Q: What is the target, and where does the binder sit?

A: It is an amino-acid acetyltransferase from Planctomycetota. The site spans strands and neighboring loops, mixing hydrophobic and charged side chains. All structures and outcomes here come from computation, not experiment.

Q: The target sequence is: MDDSIPPDPAPQPSQSSQTQPANEPFIEGSFPTGVTIRQALPSDAAAIHALLRPYVVQRQLLSRTEAEVIELTRHGFMAVRTVEDREQCIGFAAIEIYSAKLAELLSLAVHHDYRNVGVGKALVESCVGRARDLGVMEVMAISSSELFFQTCGFDYSLPDQKKAFFCQLRPRHPT

The starting design, a helical minibinder of 73 residues, is: MSFLEQMLDLVKKNSSHSPEQEKKMIDLFNQAKESAKEKLQKLEKEPGGDEKYEKTKDKMVYDLTIMYHIIMQ

Co-folded model of the target and the binder:
Amino acid sequence: MDDSIPPDPAPQPSQSSQTQPANEPFIEGSFPTGVTIRQALPSDAAAIHALLRPYVVQRQLLSRTEAEVIELTRHGFMAVRTVEDREQCIGFAAIEIYSAKLAELLSLAVHHDYRNVGVGKALVESCVGRARDLGVMEVMAISSSELFFQTCGFDYSLPDQKKAFFCQLRPRHPT
Amino acid sequence: MSFLEQMLDLVKKNSSHSPEQEKKMIDLFNQAKESAKEKLQKLEKEPGGDEKYEKTKDKMVYDLTIMYHIIMQ
């Protein structure tokens, strides 16, 4: 007896899929075809810098020079889509080593057409894997994306960790 | 004076977020990160330093989170 119904087809990387709260499009459990994760190289810095720019303009990531992006590639990973034999950078994340025990995951960005289809999680997993291979005991992230990082196995370091809360009374100065 | 306190002083002196002020705040944030790295690396090598390491890490995370928020406002 076949009680299994085949799952819906995996979403393609060039398509937006189902709407989710706040973060669209979203397709749970499917990694886009034609996308691979690889070690970033210094020669990728211009493409990575361009990928990060919308996030910097929207004040979601800190501004970095291209030279600073080159430094990030040492322990950085790219998501790339190959179209007609050309690579397109569609995601990036890196770790920065603080000590033998601690690294920070930073500069996580995914092209908006490829959000919520597993690219961000794959980048985080590659970064965590690199930190593990280096013998690092803990990886931290500073982010407003609590739910996403919790799906990646991150949590608060202490149950009573102090947090700063802000109430914005007026619009901030535009970027 | 801590790096967070220095950043708060910059905010008090200038009510608008200029590119020059933002560069100074990012420089302070990066200095805070480098200072924290040095402290944690020392504490990792000290016998019996685990409690002090965890407290230093928690203070660092708290300060960096606030500084990041200030920059991103």

The first step combines F29A, K37Q and T65L. Binder F29 rests on target L62, K37 meets target Y98 and forms a salt bridge with E96, and T65 grazes target I142. What happens to the strength of the complex?

A: It is predicted to weaken. No reliable pose emerges; losing the ring or the salt bridge could be responsible.

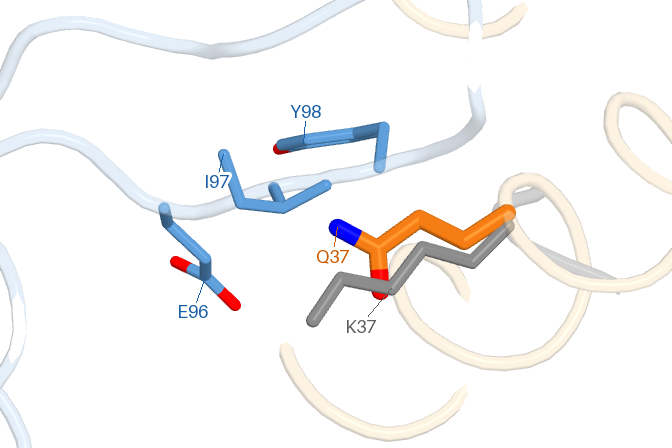
K37Q overlaid on the earlier pose near target E96, I97 and Y98, with the old side chain gray, the new orange and target residues blue. Each close-up shows one of several predicted models, with close polar atoms joined by dashes; the discussion ignores those that don't recur across predictions.

Q: Binder L40 lightly touches target S99 and L102. Give me a call on L40Y: keep, cut or indifferent?

A: Cut; predicted binding worsens. The binder's placement is uncertain, but tyrosine may be too bulky here.

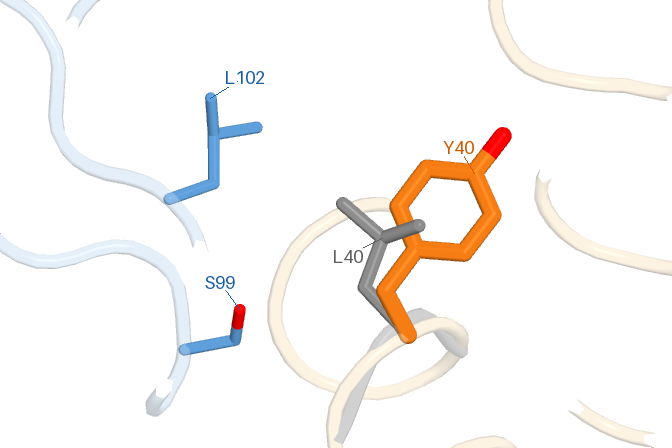
L40Y overlaid on the earlier pose beside target S99 and L102.

Q: Binder Y68 lies against target L62 and I142 and hydrogen-bonds to the Q60 backbone. How does Y68A compare with the best design so far?

A: Its predicted affinity falls short, with no dependable pose. Alanine is probably too short to reach those hydrophobic residues.

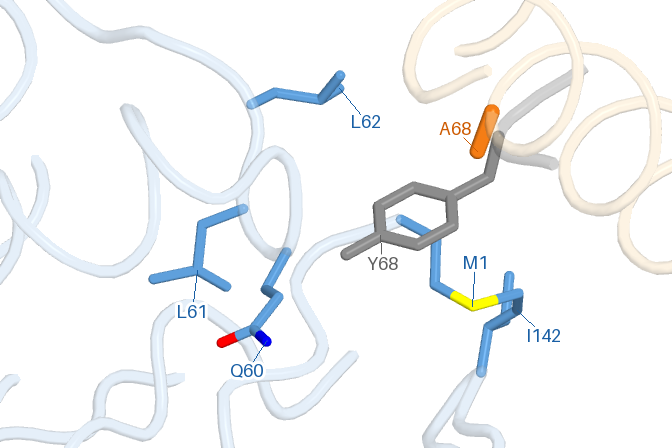
Y68A with target Q60, L61, L62 and I142.

Q: H17, in a binder loop, brushes target R59. What is the predicted consequence of H17F for binding?

A: Decline. The pose is unresolved, and so faint an original contact does not explain why.

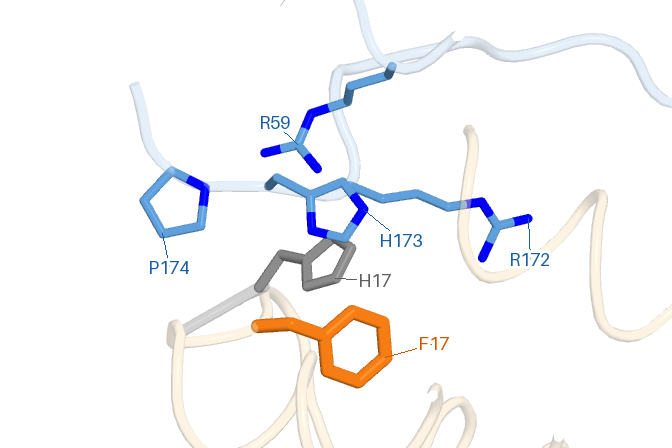
H17F with target R59, R172, H173 and P174.

Q: Binder E22 forms a salt bridge with target R59. E22R would impair recognition: true?

A: True, as modelled. No clear pose remains, plausibly because an attractive pair becomes two repelling positive charges.

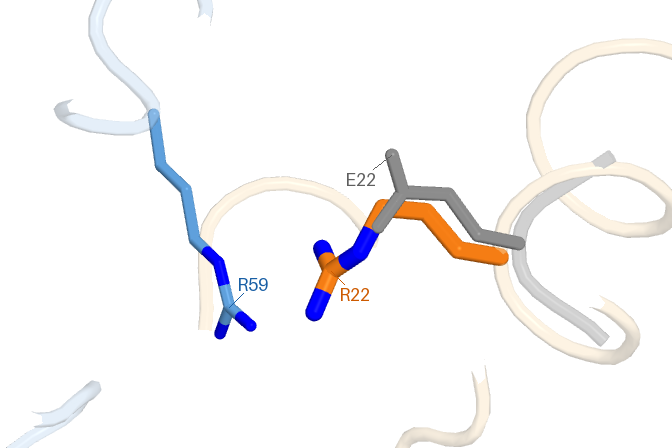
E22R beside target R59.

Q: Next come T65N, Y68F and M72Q. Binder T65 and Y68 adjoin target I142, Y68 also meets Q60 and L62, and M72 lies along the target loop from R59 to L62. What do these do to the complex?

A: They are predicted to weaken it, leaving its geometry uncertain. Added polarity beside hydrophobic residues may hurt, as may losing the tyrosine hydroxyl.

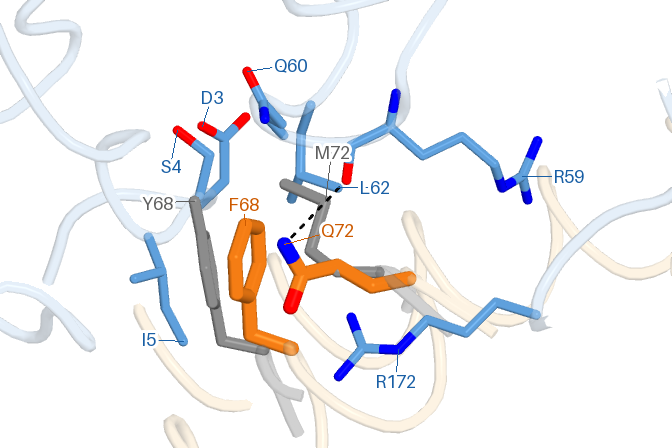
Y68F and M72Q near target R59, Q60 and L62.

Q: Binder E22 pairs with target R59, E44 hydrogen-bonds to the target's S99 to K101 stretch, and I71 contacts target R59 and L62. Keep or cut E22D, E44T and I71R?

A: Cut; predicted binding is far worse, and the starting design still stands. There is no trustworthy pose, but shorter side chains might miss their partners, and arginine might repel R59.

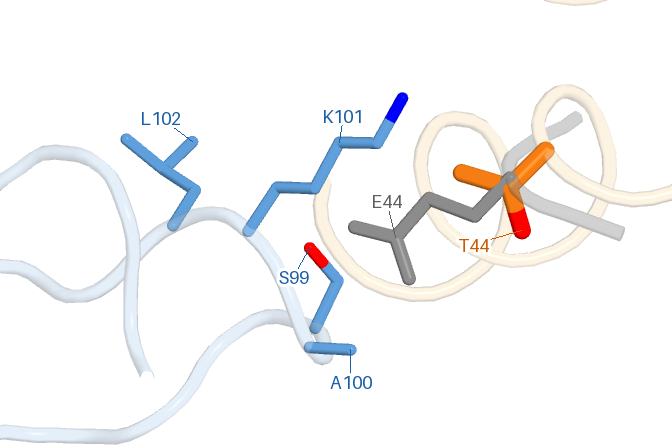
E44T overlaid on the earlier pose beside target S99, A100, K101 and L102.

Q: Binder D58 skims target S157 and L158, Y68 meets target Q60, L62 and I142, and M72 covers the R59 to L62 loop. How does a variant with D58N, Y68K and M72L compare?

A: It is predicted to bind better, so all three substitutions carry forward. N58 hydrogen-bonds to target Q161, L72 sits against R59 and L62, and K68 only grazes L62 and I142. The new bond may help while leucine preserves hydrophobic contact, but their contributions cannot be separated.

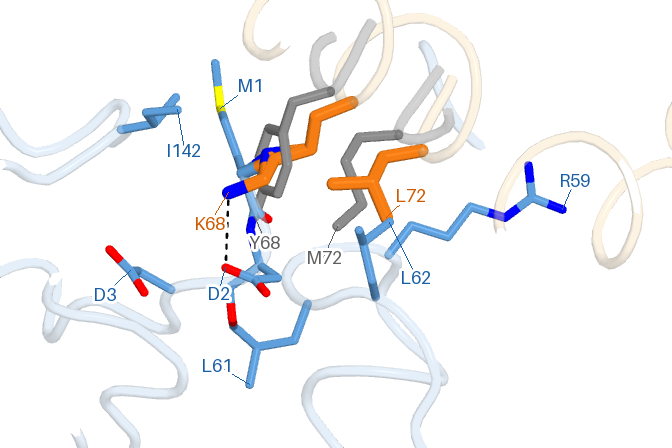
M72L and Y68K with target R59, L61, L62 and I142.

Q: In this new design, binder F29 rests on target L62, D50 pairs with target K101, and T65 presses against target I142. What is expected of binding with F29W, D50E and T65I?

A: Decline. W29 keeps L62 and reaches target M1, and I65 keeps I142, but E50 scarcely meets K101. The lost salt bridge is one possible cause, as is shifted packing around target M140.

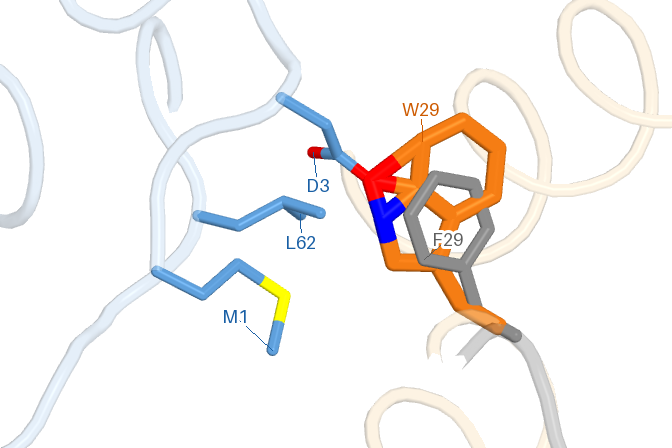
F29W with target M1, D3 and L62.

Q: Binder F29 and L72 both touch target L62, L72 also meets R59, and binder E34 sits near the like-charged target E96. Would F29E, E34G and L72S impair recognition?

A: Yes, severely, according to the prediction. No credible pose emerges. Polar replacements probably strip hydrophobic cover from L62, and glycine may loosen the binder's second helix.

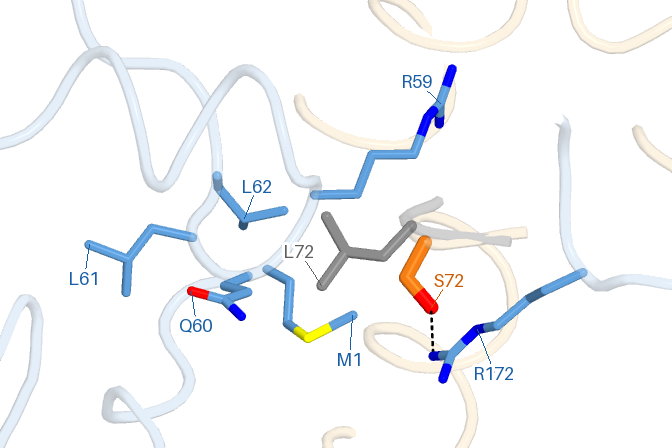
L72S with target R59, Q60, L61 and L62.

Q: Binder T65 contacts target I142. What does T65M do to the strength of the complex?

A: Nothing notable is predicted, so threonine stays. Methionine keeps I142 and reaches target A164, but the extra contact apparently adds little.

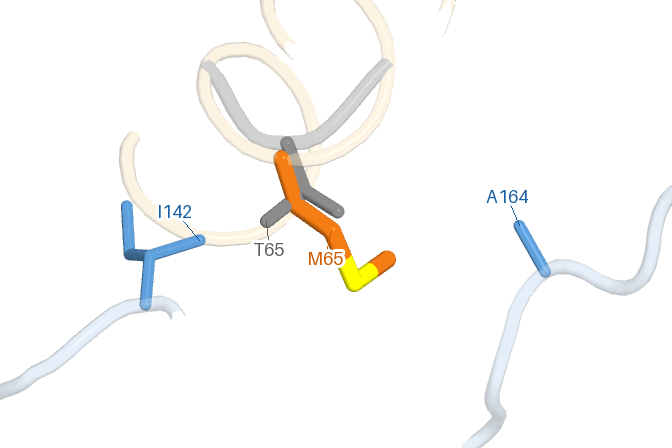
T65M beside target I142 and A164.

Q: Binder K37 meets target E96 and Y98, Y53 hydrogen-bonds to target S99 and leans on K101, and H69 touches target F166. What is your call on K37M, Y53T and H69Q?

A: Cut; computed binding worsens. M37 keeps its neighbors without the salt bridge, T53 loses the hydrogen bond and hardly reaches K101, and Q69 stays on F166. The missing polar interactions are a likely cost.

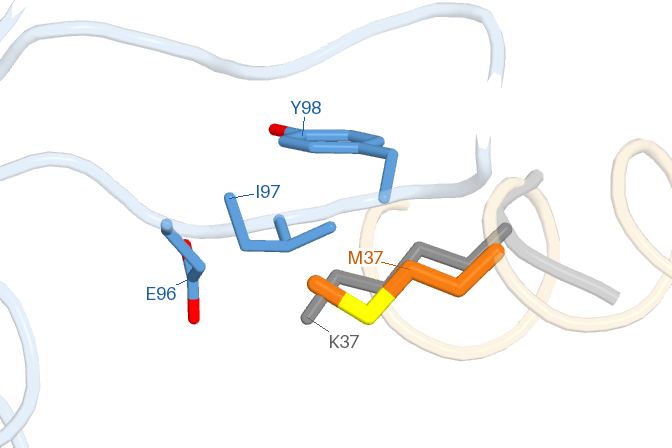
K37M with target E96, I97 and Y98.

Q: Binder F29 lies against target L62. How does F29Y alone compare with the best design so far?

A: It far outperforms it in predicted affinity and is carried forward. Y29 still rests on L62; elsewhere, binder N58 gains contact with target L158, and binder Y62 leaves target K162. The hydroxyl may suit the partly polar surroundings, but the contacts do not explain so large a gain.

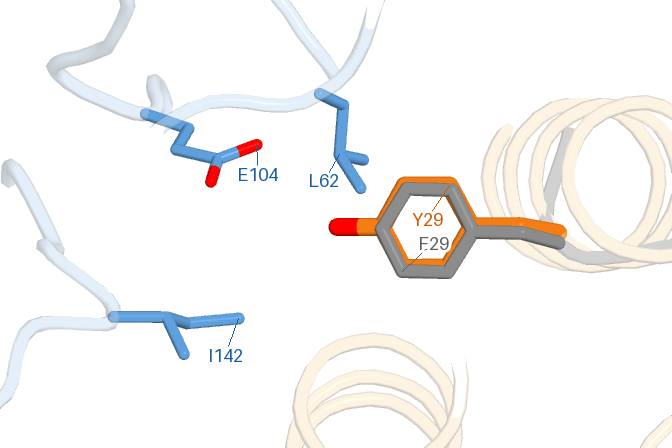
F29Y with target L62, E104 and I142.

Q: Binder H17 now has no lasting contact with the target. What is the predicted binding consequence of H17Q?

A: Essentially none, so histidine stays. Glutamine just brushes target R59, probably too lightly to matter.

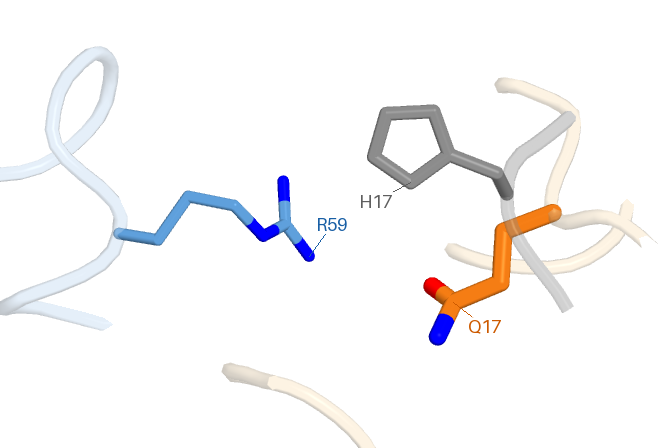
H17Q beside target R59.

Q: A36, in the binder's second helix, also lacks a consistent target contact. A36G would impair recognition: true?

A: True, and the predicted loss is large. Glycine makes no contact either, but others shift: binder V61 replaces M60 against target M140, for example. Glycine's flexibility probably unsettles a helix that presents much of the interface.

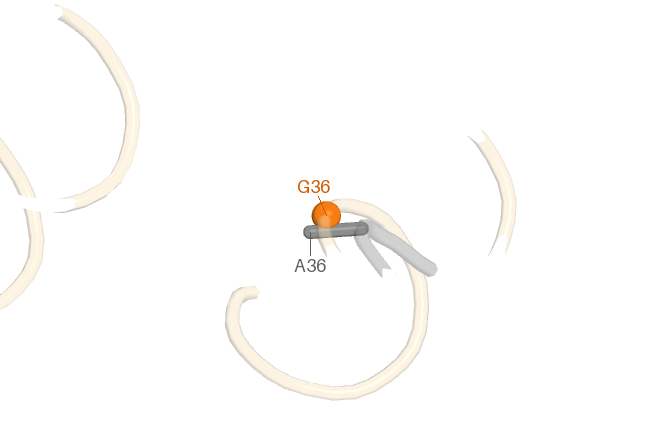
A36G, with no target residue close enough to be drawn.

Q: Binder M7 makes no regular target contact, E44 hydrogen-bonds to target S99 and the A100 backbone, and T65 meets target I142. What do M7F, E44V and T65S do to the complex?

A: They are predicted to weaken it greatly. F7 stays off the target, V44 touches only K101, and S65 hardly reaches I142. Valine's side chain cannot replace glutamate's hydrogen bonds, a plausible cause, though the other substitutions may contribute.

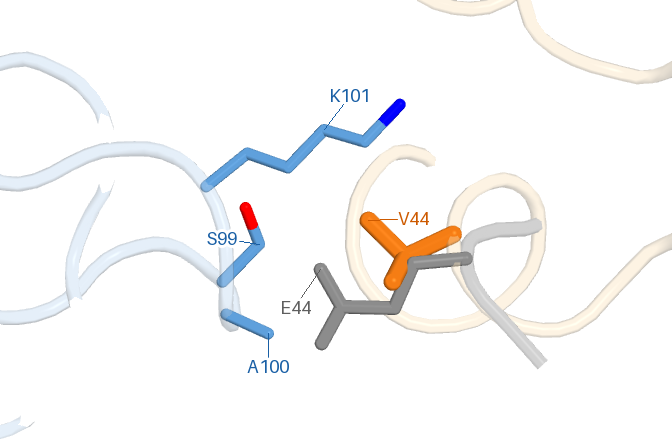
E44V with target S99, A100 and K101.

Q: Which design is best overall?

A: The one carrying F29Y, D58N, Y68K and M72L. It is predicted to bind far better than the start, with a confidently modelled interface. Its sequence is: MSFLEQMLDLVKKNSSHSPEQEKKMIDLYNQAKESAKEKLQKLEKEPGGDEKYEKTKNKMVYDLTIMKHIILQ

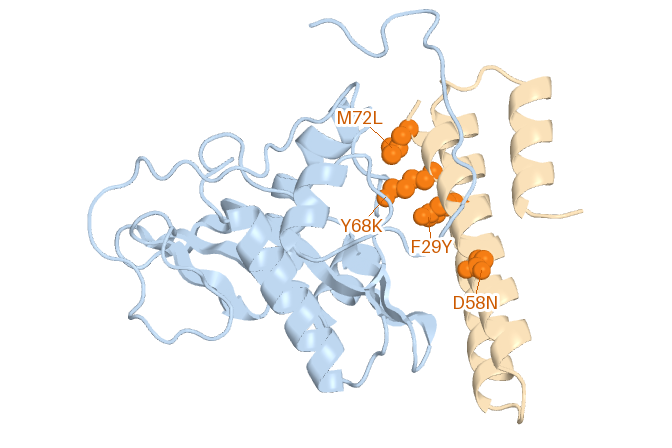
The final complex, with the target pale blue, the binder pale orange and side chains that differ from the start as orange spheres.

Q: What does this target want from a binder?

A: The predictions favor hydrophobic cover for target L62 and its loop, supplied by binder Y29, I71 and L72. Tyrosine at 29 is the only gain traced to a single substitution. Position 68 seems to need length: in the final design, lysine reaches target L62 and I142 and hydrogen-bonds to the I142 backbone. Nearby, position 65 accepts threonine or methionine.

Around that patch, they favor complementary charges, most clearly binder E22 opposite target R59. Binder K37 against target E96, D50 against target K101, and hydrogen bonds from E44 and Y53 to target S99 also look worth keeping, though that evidence comes from combined substitutions.

They disfavor positive charge at 22, glycine at 36, alanine at 68, phenylalanine at 17 and tyrosine at 40. Giving up the ring at 29 or placing a polar residue at 72 is probably costly too.